Nanobody variants against an archaeal DUF4258 domain-containing protein

The target, a DUF4258 domain-containing protein from Archaea: MNKDIQFTKHASNMLKERKLTRKLIIDSIKTPDFREDGDGGIWYAIKKVGPRFLRVVISGKKKPYKVVTIYYDRRLRILNGKKETKK

The starting nanobody, numbered sequentially along the chain: QVQLQESGGGLEQPGGSLRLSCATSGVILLILGKGWYRQAPGKQRELVATFDIGGYTHYADFVEGRFTISRDNAKNTVYLQMNGLRPEDTAVYYCHADVFLSRTFDEVDYWGQGTQVTVSS

In silico complex, binder last:
Amino acid sequence: MNKDIQFTKHASNMLKERKLTRKLIIDSIKTPDFREDGDGGIWYAIKKVGPRFLRVVISGKKKPYKVVTIYYDRRLRILNGKKETKK
Amino acid sequence: QVQLQESGGGLEQPGGSLRLSCATSGVILLILGKGWYRQAPGKQRELVATFDIGGYTHYADFVEGRFTISRDNAKNTVYLQMNGLRPEDTAVYYCHADVFLSRTFDEVDYWGQGTQVTVSS
Repeated sequence: MNKDIQFTKHASNMLKERKLTRKLIIDSIKTPDFREDGDGGIWYAIKKVGPRFLRVVISGKKKPYKVVTIYYDRRLRILNGKKETKK
Repeated sequence: QVQLQESGGGLEQPGGSLRLSCATSGVILLILGKGWYRQAPGKQRELVATFDIGGYTHYADFVEGRFTISRDNAKNTVYLQMNGLRPEDTAVYYCHADVFLSRTFDEVDYWGQGTQVTVSS
């Protein structure tokens, strides 16, 4: 059991709805393809999953992390080895 | 602190249209989901349509393509365009938001006061 990462009710629902495993999310947090900082102690772990980019929204800069939500970010792509948001 | 303000309800004839609006204000960090529920007299509150932060929408089966949910993120506002109104759509429509608060770093559900939609028979 990984006590370093907790999931909100919303995030747990997203796992079920999008058929994502807790293992994938934990791995995405530990070894993201990209990391972004957000406001208010939020950060993002971004992981390429097939042709899509999984965005994991995390609260907490140190363990234990709280996974706030998870979704495929349809606007992201990689261009020349750098992340780019499509319009 | 967090407030949901609905507007746009009213009386309409069968086949008519209404547009509901719901603005969210207050100190929040993320809106995880937002949308509409309804409650007719003597019935349980039921989901109508929701948006989540990832851009996914969910509609109840009874909507049958007649309602469209949309949003304006700059205004923290969600809309419900209701077309093809039927008498059975008569209900109080409630705005709902699932938010992650900046002050407590916790997930909280908020509800509006409701707006009456009445479709004559």

All structures and binding changes here are computed predictions, not laboratory observations.

1. Our model suggests that p.Asp98Tyr hinders recognition of the target. In the binder's CDR3, Asp98 only grazes target His10, whereas tyrosine packs against it. Binder Phe100, meanwhile, loses target Lys66. The bulky ring may disturb the loop, but with other contacts gained, the cause is unclear.

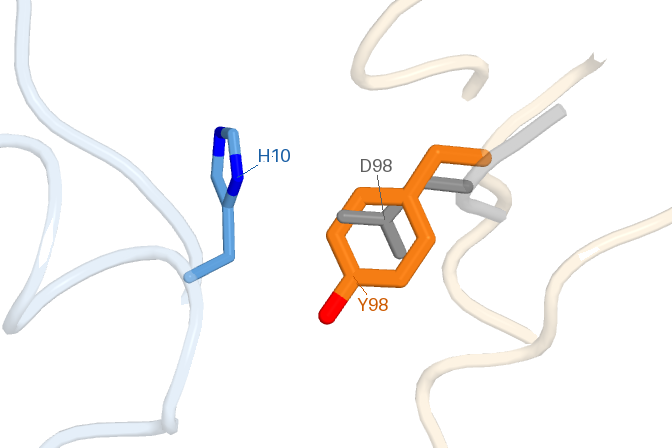
Here is p.Asp98Tyr beside target His10, with the old side chain gray, the new one orange and the target's residues blue. Each close-up shows one of several predicted models, with close polar atoms joined by dashes; the text follows the consensus of the predictions, so the two can differ.

2. The sequence containing p.Leu30Pro/p.Asp52Val/p.Phe100Leu is predicted to bind far more loosely. The model cannot place it reliably, so we have only the old contacts. Binder Leu30, in CDR1, makes little contact, Asp52 in CDR2 pairs with target Arg18, and Phe100 lies across target Ile42, Ser59, Lys66 and Val68. Shrinking that ring could be costly, but so could either accompanying mutation.

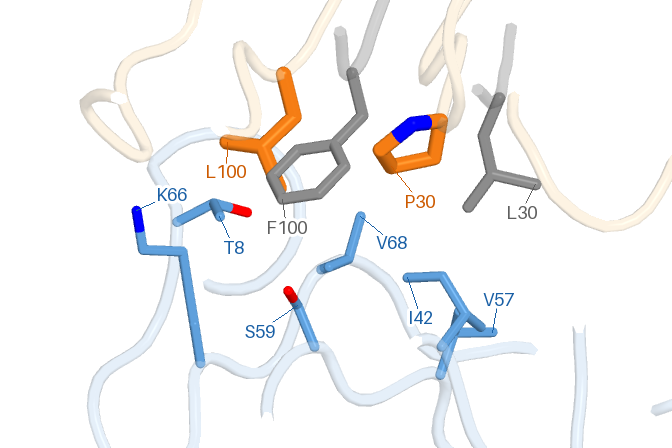
Overlaid on the earlier pose, p.Phe100Leu and p.Leu30Pro appear with target Ile42, Val57, Ser59, Lys66 and Val68.

3. For p.Leu32Thr/p.Tyr56Trp/p.His58Lys, predicted affinity is sharply down, again without a trustworthy pose. Binder Leu32 normally packs against target His10, Val68 and Thr69, and Tyr56 against target Arg18, while His58 has no stable partner. A small, polar threonine might fill Leu32's place poorly, though we cannot separate the three effects.

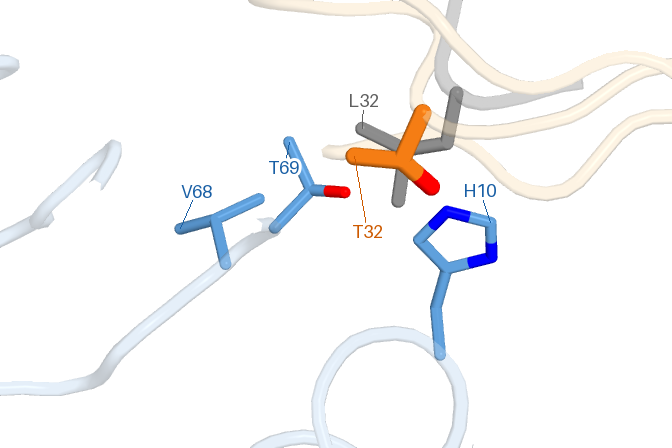
Target His10, Val68 and Thr69 are shown with p.Leu32Thr.

4. Predicted binding after p.Leu30Tyr deteriorates. The leucine only brushes target Ile42, Val57 and Val68. Tyrosine packs on Ile42 and hydrogen-bonds to target Tyr44, but binder Leu29 and Phe100 both lose Ile42. The new ring seems to gain its place at its neighbours' expense.

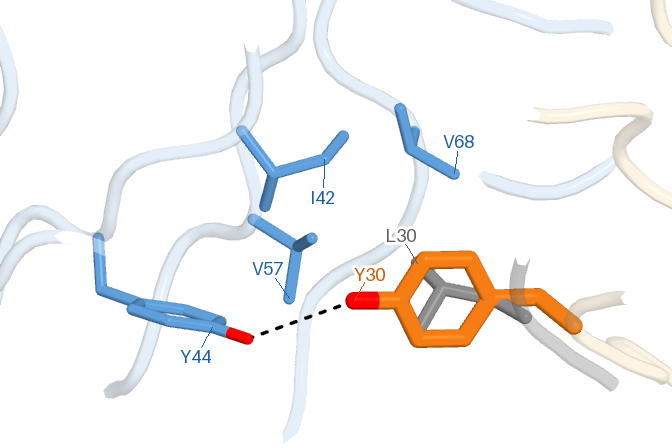
We see p.Leu30Tyr among target Ile42, Tyr44, Val57 and Val68.

5. So here's the deal with p.Asp52Tyr/p.Asp98Ser/p.Phe100Ser: it is predicted to bind much worse. No dependable pose emerges. The binder gives up Asp52's salt bridge to target Arg18 and the broad packing surface of Phe100, which serine is too small to replace. Any of the three mutations may contribute.

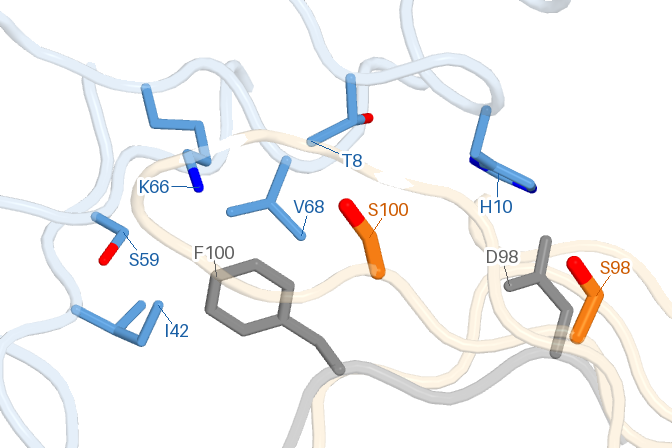
On the earlier pose, p.Phe100Ser and p.Asp98Ser are drawn with target Thr8, His10, Ile42, Ser59, Lys66 and Val68.

6. Our model suggests that p.Leu32Phe severely hinders recognition, leaving no convincing pose. This time a single mutation is responsible. Binder Leu32 sits against target His10, Val68 and Thr69, and its backbone hydrogen-bonds to His10. Phenylalanine is also hydrophobic, so this site probably demands the right size and shape as well.

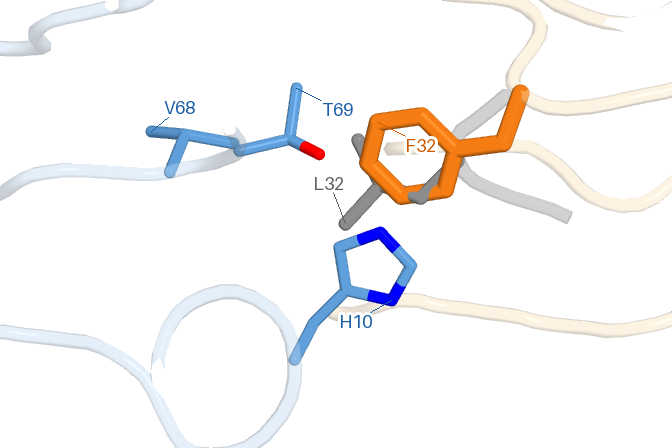
This view shows p.Leu32Phe with target His10, Val68 and Thr69.

7. The sequence containing p.Tyr56His is expected to bind more loosely. Tyrosine packs against target Arg18, while the smaller histidine hardly reaches Arg18 or Arg74. Binder Asp98 gains a hydrogen bond to target His10, and Gly54 loses one to target Arg74. Histidine apparently gives up the Arg18 contact without an adequate replacement.

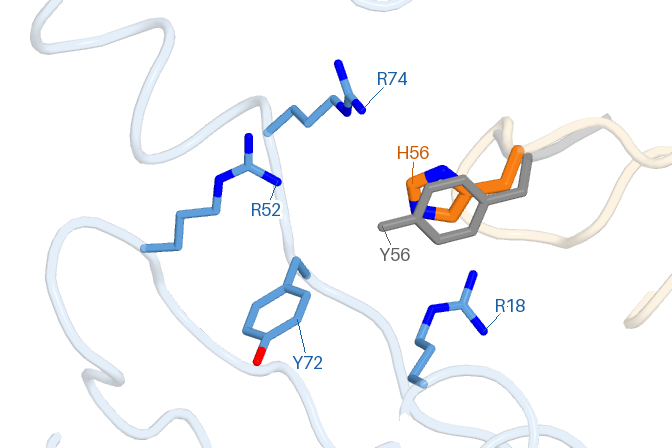
Target Arg18, Arg52, Tyr72 and Arg74 accompany p.Tyr56His.

8. With p.Asp52Leu, predicted affinity is up, and this becomes the running best. The aspartate forms a salt bridge with target Arg18, but also sits near the like charge of target Glu17. Leucine instead packs on Met14 in the same helical region, and binder Tyr56 gains a hydrogen bond to the backbone of target Tyr72. Hydrophobic packing and relief of repulsion plausibly outweigh the lost bridge.

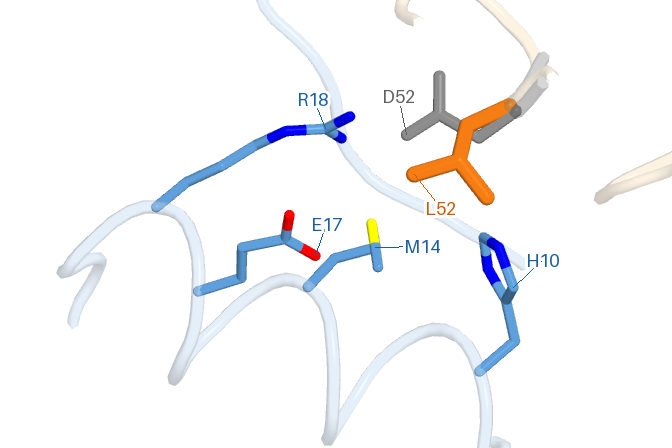
Here p.Asp52Leu is drawn with target His10, Met14, Glu17 and Arg18.

9. Modelled binding after p.Leu29Gln/p.Gly54Asp/p.Tyr56Leu deteriorates relative to the new running best. Binder Asp54 pairs with target Arg18 and packs on Tyr71. However, Gln29 loses the leucine's packing on target Asp39, Gly40 and Ile42, and Leu56 trades the tyrosine's contacts with target Arg18, Tyr71 and Tyr72 for packing on Glu17. A new salt bridge does not guarantee a net gain.

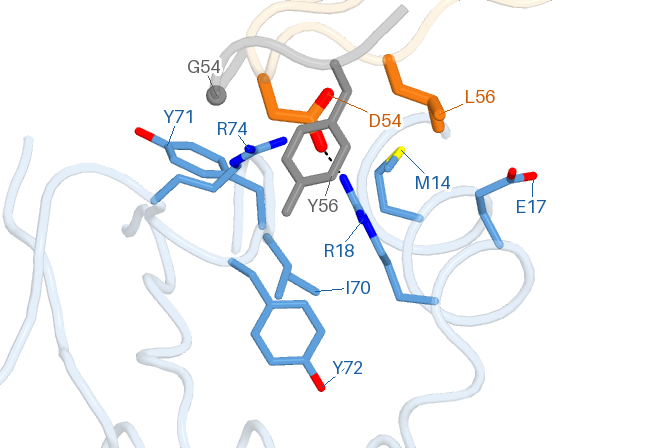
We see p.Tyr56Leu and p.Gly54Asp with target Met14, Glu17, Arg18, Tyr71, Tyr72 and Arg74.

10. As for p.Leu52Val/p.Tyr56Thr/p.Asp98Ser, it is predicted to bind much worse, and its placement is uncertain. All three binder side chains get smaller. Valine may fall short of target Met14, and threonine of target Arg18 and Tyr71, but without a reliable pose this remains conjecture.

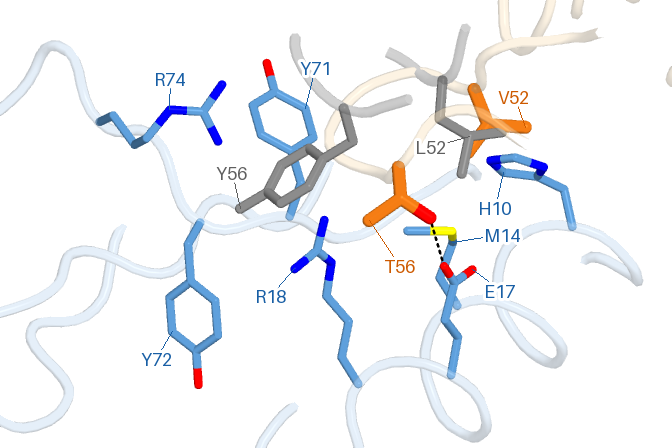
Superposed on the earlier pose, p.Tyr56Thr and p.Leu52Val appear with target Met14, Arg18, Tyr71 and Tyr72.

11. Our model suggests that p.His58Lys/p.Ser102Leu/p.Phe105Arg enhances recognition, and all three carry into the running best. Binder Lys58 makes a salt bridge to target Glu17, where histidine had no lasting contact. Leu102 packs on target Ile42, where serine only skimmed Gly40. Arg105 keeps the backbone hydrogen bond to target Lys66 and adds bonds to target Ser59 and the backbones of Ser59 and Pro64. Each looks useful, so the credit stays with the group.

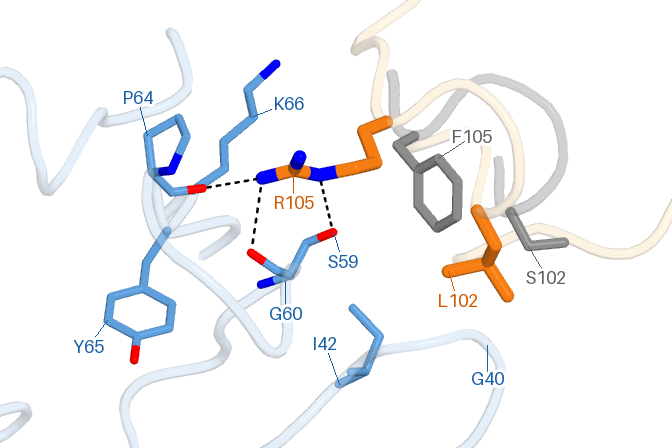
Target Gly40, Ile42, Ser59, Pro64 and Lys66 are shown with p.Phe105Arg and p.Ser102Leu.

12. The sequence containing p.Ile28Gly/p.Leu29Val/p.Asp98Leu is predicted to bind more tightly, and it becomes the running best. Binder positions 28 and 29 have no persistent target contact before or after. Leu98 replaces a hydrogen bond to target His10 with packing, and Ile53 regains target Tyr71, although Asp109 loses a salt bridge to target Lys9. Leucine may fit beside His10 better than tyrosine did, but the CDR1 mutations could also act indirectly.

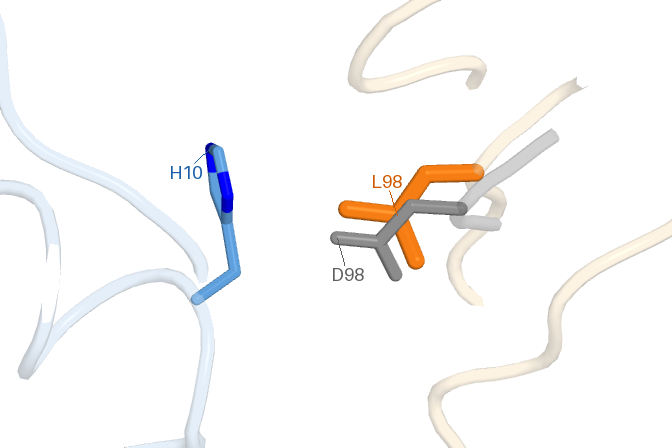
This close-up shows p.Asp98Leu beside target His10.

13. For p.Gly54Glu/p.Gly55Glu/p.Phe100Ser, computed affinity falls steeply. Binder Glu54 hydrogen-bonds to target His10 and Thr69 and packs on Met14 and Tyr71, while Glu55 finds no partner. Ser100 merely grazes target Val68, where phenylalanine covered Thr8, Ile42, Ser59, Lys66 and Val68. That loss is a likely culprit, though replacing the glycines could also strain CDR2.

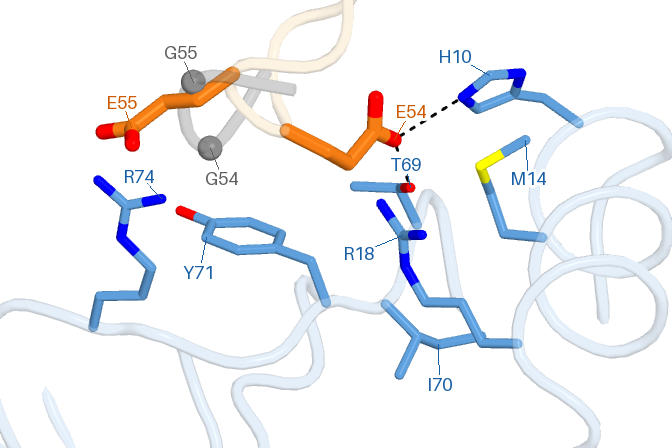
Here p.Gly54Glu and p.Gly55Glu appear with target His10, Met14, Thr69, Tyr71 and Arg74.

14. Predicted binding after p.Tyr56Trp/p.Lys58Arg/p.Arg105Trp deteriorates. Binder Arg58 preserves the bridge to target Glu17. Trp56 keeps the bond to target Tyr72 but shifts its packing from Arg18 and Tyr71 to Arg74, and binder Leu52 loses target Met14. Trp105 packs on target Ser59, Tyr65 and Lys66 and still bonds to Ser59, but lacks arginine's backbone bonds. The larger rings seem not to repay what they displace.

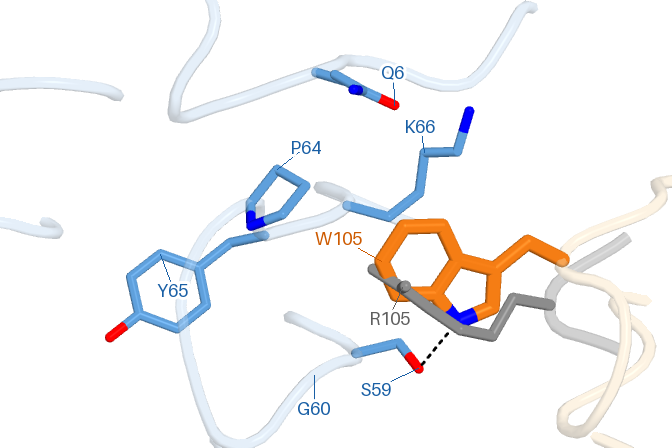
We see p.Arg105Trp with target Ser59, Pro64, Tyr65 and Lys66.

15. Here's the deal with p.Leu52Thr/p.Leu98Gln/p.Glu107Leu: the model has it binding much worse. Binder Thr52 loses target Met14, while Gln98 still packs on target His10 and adds a hydrogen bond. Leu107 packs on target Thr8 and His10, but cannot reproduce glutamate's hydrogen bonds to the backbone of Lys9 and His10. The losses at 52 and 107 are both plausible causes.

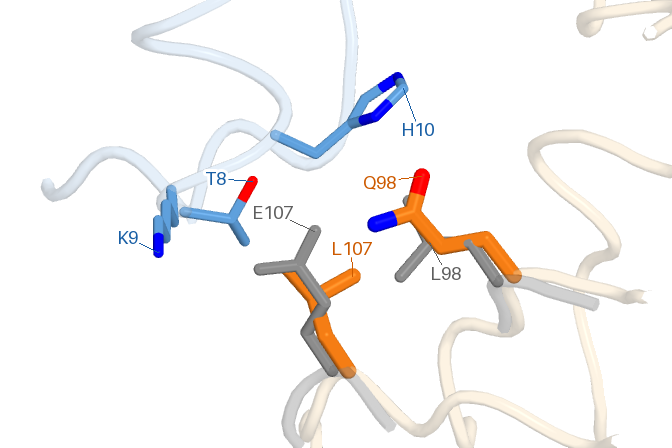
Target Thr8, Lys9 and His10 are drawn with p.Glu107Leu and p.Leu98Gln.

16. Our model suggests that p.Tyr56Glu leaves recognition about the same, and the running best keeps tyrosine. Glutamate exchanges the ring's contacts with target Arg18, Tyr71 and Tyr72 for a salt bridge to Arg18, while binder Leu52 loses target Met14. Charge pairing appears to make up for the lost contacts, so a ring is not essential here.

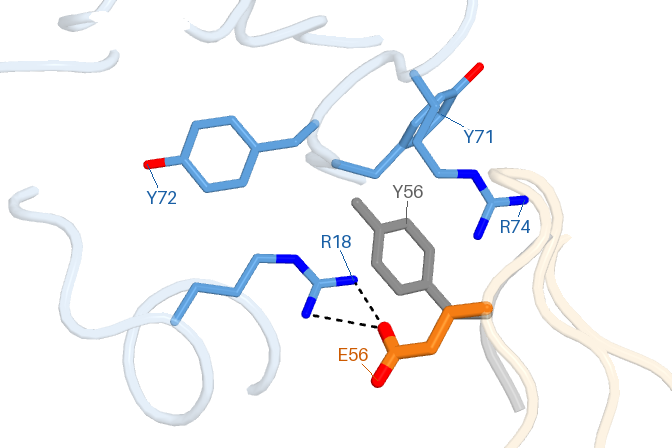
This view places p.Tyr56Glu among target Arg18, Tyr71, Tyr72 and Arg74.

17. The sequence containing p.Leu30Tyr/p.Leu52Phe/p.Gly54Thr is predicted to bind far more loosely, with no credible pose. Binder Tyr30 was already unfavorable alone. Phe52 may crowd target Met14, and Thr54 adds bulk near target Tyr71 and Arg74, but their shares are unknown.

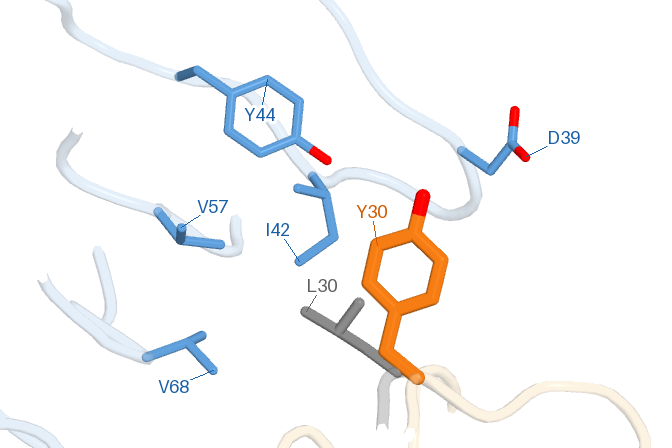
Laid onto the earlier pose, p.Leu30Tyr appears with target Asp39, Ile42, Tyr44, Val57 and Val68.

The best design overall is variant 12, carrying p.Ile28Gly/p.Leu29Val/p.Asp52Leu/p.His58Lys/p.Asp98Leu/p.Ser102Leu/p.Phe105Arg. It is predicted to bind far better than the start, with a confidently modelled interface.

Its sequence is: QVQLQESGGGLEQPGGSLRLSCATSGVGVLILGKGWYRQAPGKQRELVATFLIGGYTKYADFVEGRFTISRDNAKNTVYLQMNGLRPEDTAVYYCHALVFLLRTRDEVDYWGQGTQVTVSS

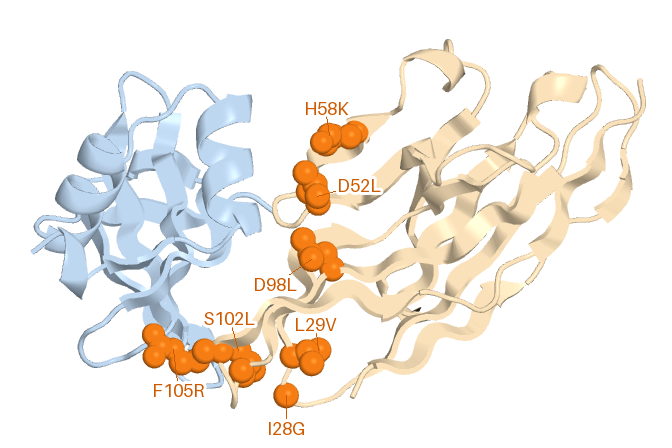
The whole final complex shows the target in pale blue, the binder in pale orange and the side chains that differ from the start as orange spheres.

So what does this target want? Along its helical face, the predictions favor binder leucines at 32 and 98 against target His10, and at 52 against target Met14. They favor glutamate at 107 for the backbone of target Lys9 and His10, a positive charge at 58 for target Glu17, and tyrosine or glutamate at 56 for target Arg18.

On the target's strands, they favor binder Phe100 spanning Ile42 to Val68, Leu102 on Ile42, Ile53 on Tyr71, and Arg105 donating hydrogen bonds to Ser59 and the nearby backbone. The evidence is cleanest for binder positions 32, 52 and 56, which were mutated alone; the other preferences rest on grouped mutations or modelled contacts.

The predictions disfavor the aromatic residues tried at binder positions 30, 32 and 98, and histidine at 56. Every variant that shrinks Phe100 or replaces Gly54 also fares worse, though always alongside other mutations. Above all, they favor side chains that add a contact without costing their neighbours more than it is worth.